# Reading the interface of a minibinder for a cyclophilin-like protein

The surface this binder covers, on a bacterial cyclophilin-like domain-containing protein, is made of strands and loops that mix aromatic and aliphatic side chains with polar and acidic ones. The 63-residue minibinder lays its first helix across it.

Target: MSAACPAAAAEKLTITVTVAGKSFTIVLDDSVTTRALTARLPLELRMSDLNGNEKYAALGAPLPTRSERPGQIRAGDFMLFGDDCLVLFYETFPSAYSYTHLGRADDPEGLSQALGDGDVTVLFERKR

Starting binder: MSKYNVIVYKAGRLYEMGNPERKKYLKSLSNEELYEVAKILEEYGYEGSEVLIEEIEEVLSER

This is the structural model for those sequences.
Amino acid sequence: MSAACPAAAAEKLTITVTVAGKSFTIVLDDSVTTRALTARLPLELRMSDLNGNEKYAALGAPLPTRSERPGQIRAGDFMLFGDDCLVLFYETFPSAYSYTHLGRADDPEGLSQALGDGDVTVLFERKR
Amino acid sequence: MSKYNVIVYKAGRLYEMGNPERKKYLKSLSNEELYEVAKILEEYGYEGSEVLIEEIEEVLSER
Repeated sequence: MSAACPAAAAEKLTITVTVAGKSFTIVLDDSVTTRALTARLPLELRMSDLNGNEKYAALGAPLPTRSERPGQIRAGDFMLFGDDCLVLFYETFPSAYSYTHLGRADDPEGLSQALGDGDVTVLFERKR
Repeated sequence: MSKYNVIVYKAGRLYEMGNPERKKYLKSLSNEELYEVAKILEEYGYEGSEVLIEEIEEVLSER
């Protein structure tokens, strides 16, 4: 960490999400969970759509969890359900379910448009 | 156990939404899937788990 530069922007943990040839940024929490996730990137996942609210897919191997109830889901939220179900939300709605929070897209509306209807292939990569 | 988490997730979200397709979805699952999902719901106790377990038992009893 450079002593001459405030580290806030340089310390942000981010990943790139590519959908239909368009790239988006998710700003990740800095946690044991998100570090474990980034260690497995790149990942290409066929994500299933659920009711026009979210895309979800099994990661295939567990991550550490710290489940909490957010009370409300916001478009752009990136969450872990259980220990390996990644969820990328593109609608805002109240929820009683618990998730491990992973991060949030910086352009939720653009990401929502690119995700589209139905199942979709999503590429998750470390940001260079 | 991790291969069943997406089934638990979908069933739980359909429950949370009050979606009438929930029972149809459960009926589309194999006996093995239903059994393993019920075990996960018993272990973790997600919102609506008791209702989902009862519905799973009902689906199994109809086979």

All structures and effects described here are computed rather than measured. Each candidate carries substitutions in the binder and is compared with the parent, the best design so far.

## Serine in place of Asn5, lysine in place of Glu58

Q: Asn5, in the first helix, hydrogen-bonds to target Asp83 and Asp84, while Glu58, in the fourth, has no lasting target contact. What do serine and lysine do?

A: Predicted affinity decreases sharply, and no reliable binding pose emerges. Serine may be too short to reach both aspartates, though neither substitution is tested alone.

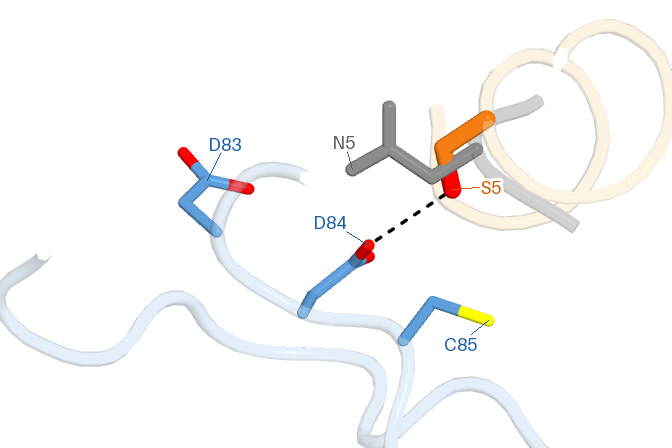
Serine (orange) in place of Asn5 (gray), with target Asp83, Asp84 and Cys85 (blue). The close-ups each come from a single predicted structure, whose polar contacts are dashed; only those that persist from model to model count as bonds in the text.

## Valine in place of Ile7

Q: Ile7 sits in the first helix without consistently touching the target. Does trimming it to valine matter?

A: The predicted effect is positive, and this candidate becomes the parent. Val7 also makes no regular contact, but the backbone of binder Arg13 gains a hydrogen bond to target Asn51, perhaps because the helix settles differently.

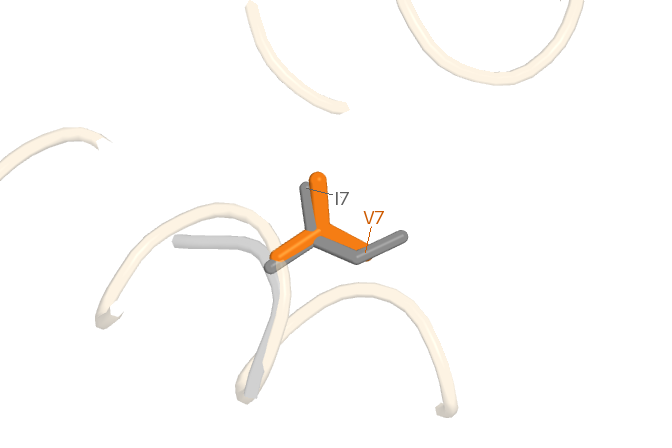
Valine in place of Ile7, with no target residue near enough to show.

## Leucine in place of Met17

Q: Met17, in the first helix, rests against target Asn51 and Phe93. How does leucine compare?

A: It gives a much poorer predicted binder. Leu17 keeps Asn51 but loses Phe93, and binder Arg13 loses its new hydrogen bond. Branched leucine probably lacks methionine's reach and flexibility.

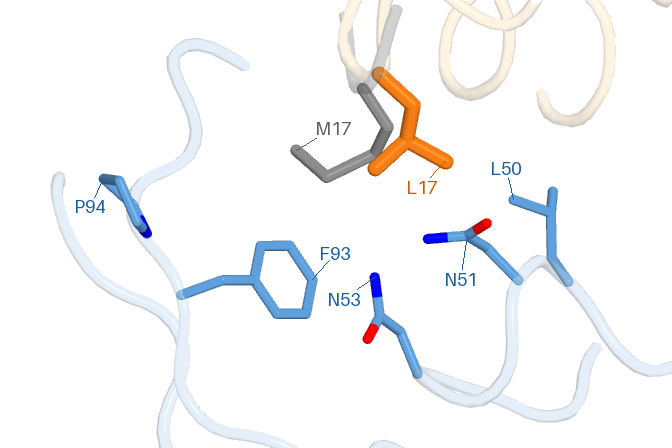
Leucine in place of Met17, near target Leu50, Asn51 and Phe93.

## Alanine in place of Lys10, phenylalanine in place of Tyr46

Q: Lys10, in the first helix, touches target Tyr56, and loop residue Tyr46 meets target Phe81 and Tyr97. What follows when both lose their polar groups?

A: The pair is predicted to destabilize the complex greatly. Ala10 touches target Leu50 and Tyr56, but Phe46 loses Phe81, and binder Glu47 stops leaning on target Ala96 and Tyr97. The loop may loosen, but either substitution could be responsible.

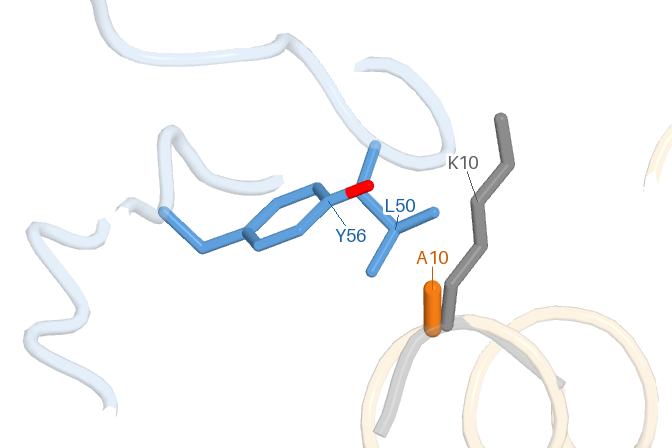
Alanine in place of Lys10, beside target Leu50 and Tyr56.

## Methionine in place of Tyr9, leucine in place of Lys10

Q: Tyr9, in the first helix, nestles among target Leu50, Tyr56, Phe81, Cys85 and Val87, hydrogen-bonding to Glu54 and Tyr99. Binder Lys10 touches target Tyr56. How do two nonpolar replacements fare?

A: The predicted effect is strongly negative, and the binder's placement becomes uncertain. Losing tyrosine's ring and hydroxyl is a plausible cause, although Leu10 may contribute.

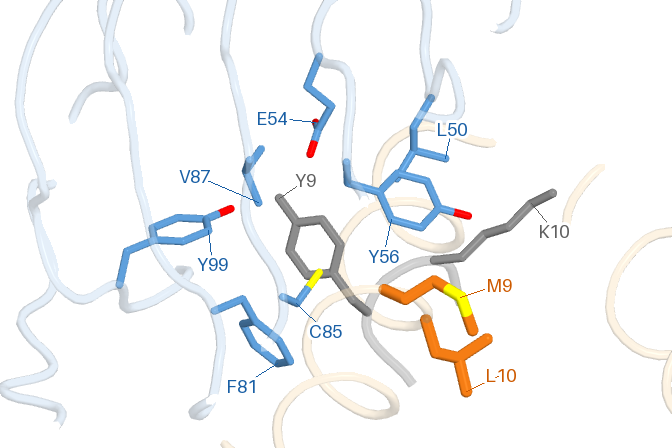
Methionine in place of Tyr9 and leucine in place of Lys10, overlaid on the parent's pose, with target Leu50, Glu54, Tyr56 and Tyr99.

## Serine in place of Lys3

Q: Lys3, in the opening loop, has no persistent target partner. What does a small, neutral serine do there?

A: It is predicted to be very harmful. Ser3 grazes target Ala58 and Asp84. Binder Met17 and Tyr25 gain contact with target Leu50 as binder Leu14 loses it, and binder Arg13 loses its bond to target Asn51. Lysine's charge may have complemented nearby target Asp84.

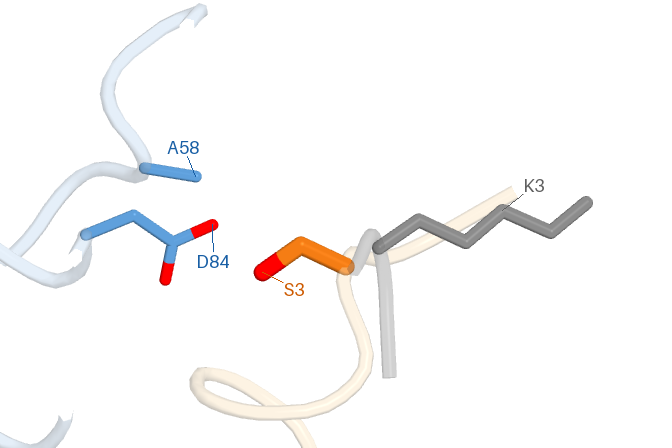
Serine in place of Lys3, near target Ala58 and Asp84.

## Glutamate in place of Arg13

Q: Arg13, in the first helix, forms a salt bridge with target Glu54, bonds to Asn51 and lies against Leu50, Phe93 and Tyr97. What happens when its charge is reversed?

A: Predicted affinity decreases steeply, leaving no dependable pose. Glutamate likely repels target Glu54 where arginine attracted it.

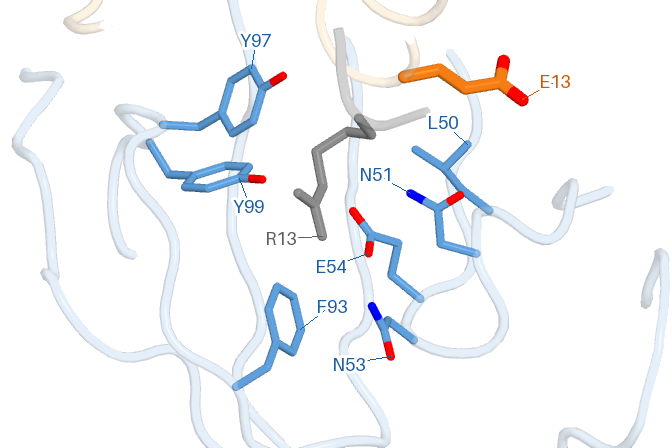
Glutamate in place of Arg13, with target Leu50, Glu54 and Phe93.

## Asparagine in place of Leu14

Q: Leu14, in the first helix, contacts target Leu50. How does a polar side chain of similar size do?

A: This candidate is a far poorer predicted binder and cannot be placed with confidence. An amide is presumably an unsuitable partner for the target's greasy Leu50.

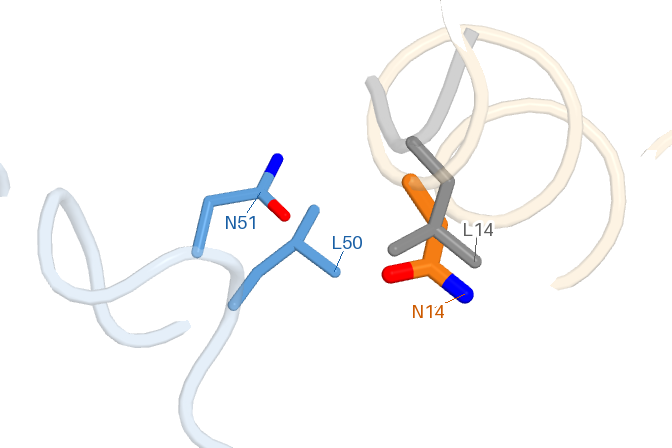
Asparagine in place of Leu14, beside target Leu50 and Asn51.

## Alanine in place of Asn19

Q: Asn19, in the loop after the first helix, hydrogen-bonds to target Asn51. What does alanine change?

A: It is predicted to destabilize the complex markedly. Ala19 only brushes Asn51, and binder Glu47 loses its hold on target Tyr97. The amide probably helps secure this edge of the interface.

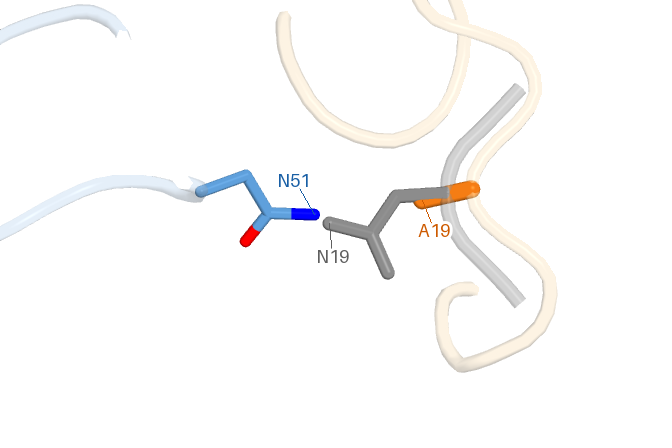
Alanine in place of Asn19, next to target Asn51.

## Glutamine in place of Lys10

Q: Lys10 lies against target Tyr56. What is the effect of an uncharged glutamine at this helix position?

A: Predicted affinity decreases greatly, even though Gln10 keeps that contact and adds a hydrogen bond to Tyr56. Binder Glu47 meanwhile loses target Tyr97. The new bond apparently cannot offset that loss or the missing charge.

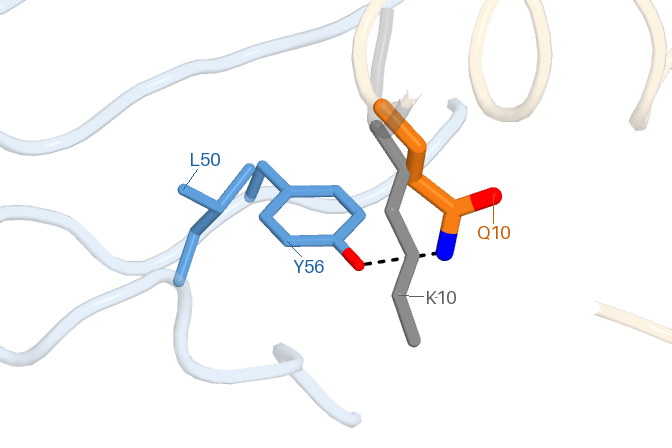
Glutamine in place of Lys10, with target Leu50 and Tyr56.

## Glutamate in place of Gly12, glutamine in place of Tyr46

Q: Gly12, in the first helix, hydrogen-bonds through its backbone to target Tyr97, and binder Tyr46 touches target Phe81 and Tyr97. How do two polar replacements fare?

A: Together they are predicted to be very harmful, and no trustworthy pose results. Polar groups may suit these aromatic target residues poorly, but the two effects cannot be separated.

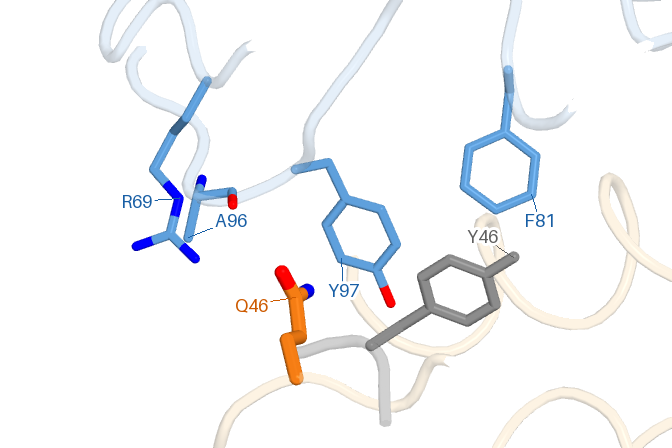
Glutamine in place of Tyr46, overlaid on the parent's pose, with target Phe81 and Tyr97.

## Glutamate in place of Met1, phenylalanine in place of Arg13

Q: Met1, at the binder's tip, skims target Asp84, while Arg13 pairs with target Glu54 beside Leu50, Phe93 and Tyr97. What do an acid and an aromatic ring bring?

A: The predicted effect is large and negative, with the pose unresolved. The missing salt bridge is a likely cause, though Glu1 could also repel target Asp84.

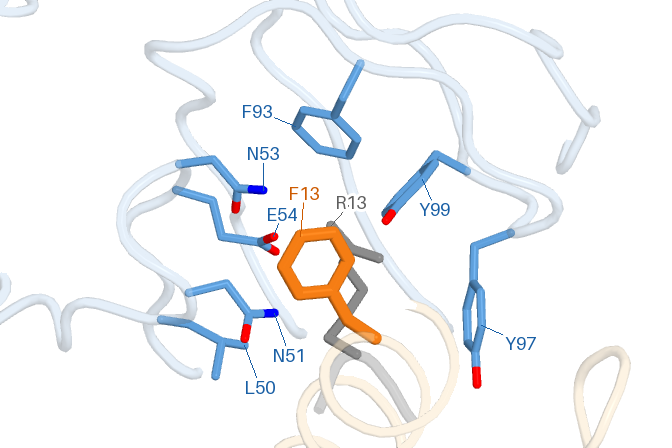
Phenylalanine in place of Arg13, overlaid on the parent's pose, with target Glu54, Phe93 and Tyr97.

## Leucine in place of both Gly12 and Glu47

Q: Gly12 and loop residue Glu47 both hydrogen-bond through their backbones to target Tyr97, and Glu47 also leans on target Ala96 and Tyr97. What happens with leucine at each?

A: The pair is predicted to stabilize the complex and joins Val7 in the new parent. Both backbone bonds persist. Leu12 now presses against target Phe81 and Tyr97, while Leu47 keeps only its bond. Covering those rings plausibly helps, though neither leucine can be credited alone.

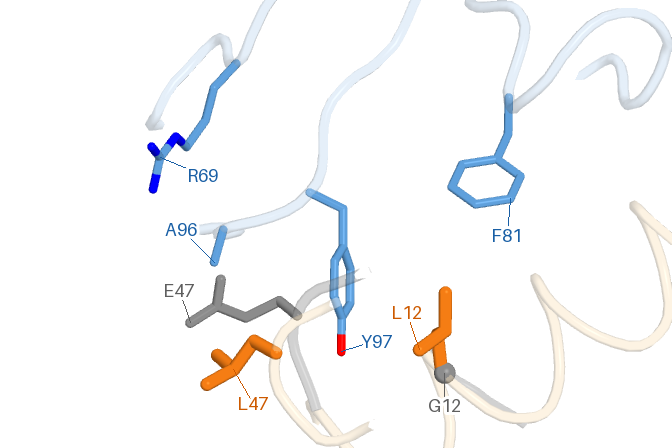
Leucine in place of both Gly12 and Glu47, near target Phe81, Ala96 and Tyr97.

## Alanine in place of Val6

Q: Val6, in the first helix, touches target Tyr56, Ala58 and Cys85. Does shrinking it matter?

A: Alanine is predicted to be harmless but no real improvement, so the parent keeps valine. Ala6 reaches only Tyr56, suggesting that the other contacts contribute little.

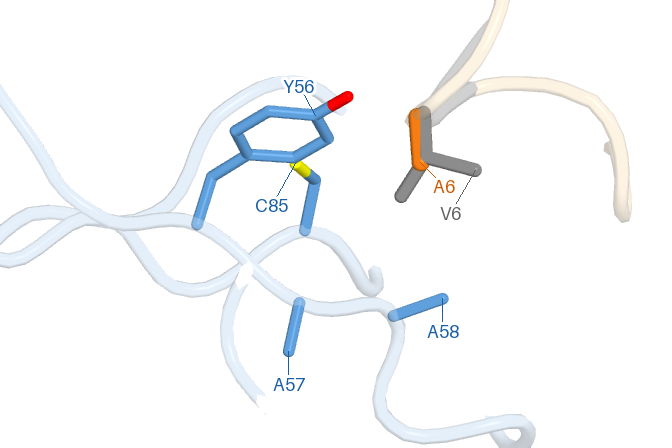
Alanine in place of Val6, with target Tyr56, Ala58 and Cys85.

## Asparagine in place of Arg13, valine in place of Tyr46

Q: Arg13 now engages target Leu50, Asn51, Glu54 and Phe93, and binder Tyr46 rests on target Phe81. How do shorter side chains perform?

A: They make a much poorer predicted binder with no well-defined pose. Asparagine cannot form the salt bridge and valine may fall short of Phe81, so either could explain the decline.

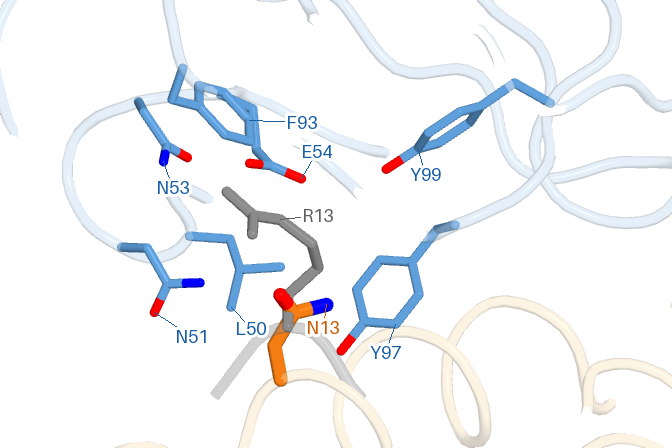
Asparagine in place of Arg13, near target Leu50, Glu54 and Phe93.

## Tyrosine in place of Leu12, tryptophan in place of Leu47

Q: Leu12 covers target Phe81 and Tyr97, and both leucines bond to Tyr97 through their backbones. What do larger, aromatic side chains do?

A: Predicted affinity decreases substantially. Tyr12 touches only Tyr97, Trp47 scarcely reaches target Ala96, and both backbone bonds vanish. One or both rings may be too bulky here.

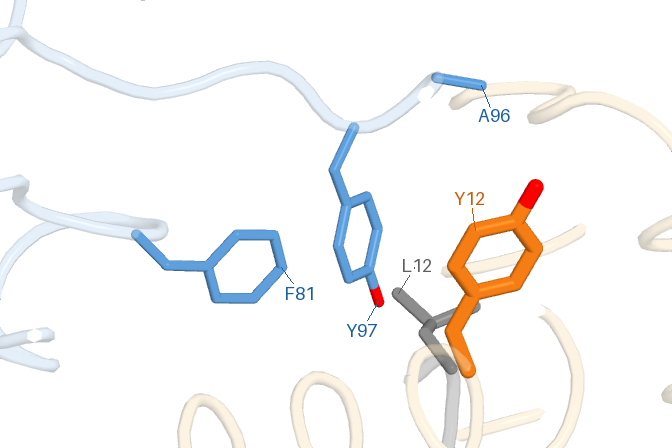
Tyrosine in place of Leu12, beside target Phe81, Ala96 and Tyr97.

## The resulting design and the target's preferences

The best design carries valine in place of Ile7 and leucine in place of both Gly12 and Glu47. It is a far better predicted binder than the starting design.

Final binder: MSKYNVVVYKALRLYEMGNPERKKYLKSLSNEELYEVAKILEEYGYLGSEVLIEEIEEVLSER

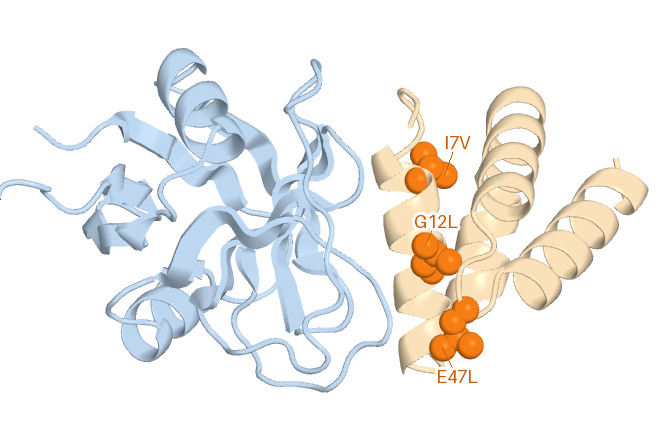
The final complex, with the target pale blue, the binder pale orange and the substituted side chains as orange spheres.

The predictions favor an interface carried by the binder's first helix. At its center, Tyr9 offers a ring to a hydrophobic patch and a hydroxyl to target Glu54 and Tyr99, while binder Arg13 offers Glu54 a long, positive side chain. Around them, the favored design has amides at 5 and 19 for target Asp83, Asp84 and Asn51, leucine at 14 for target Leu50, flexible methionine at 17 and tyrosine at 46 for target Phe81. Leucines at 12 and 47, judged only as a pair, suit the region around target Tyr97. Lysines at 3 and 10 and valine at 7 are also preferred, while position 6 accepts valine or alanine.

The predictions argue against an acid at 13, a polar residue at 14, leucine at 17, alanine at 19, neutral replacements for those lysines, and bulky aromatics at 12 and 47 together. Support for Asn5, Tyr9 and Tyr46 is less direct, since each is replaced only alongside another residue.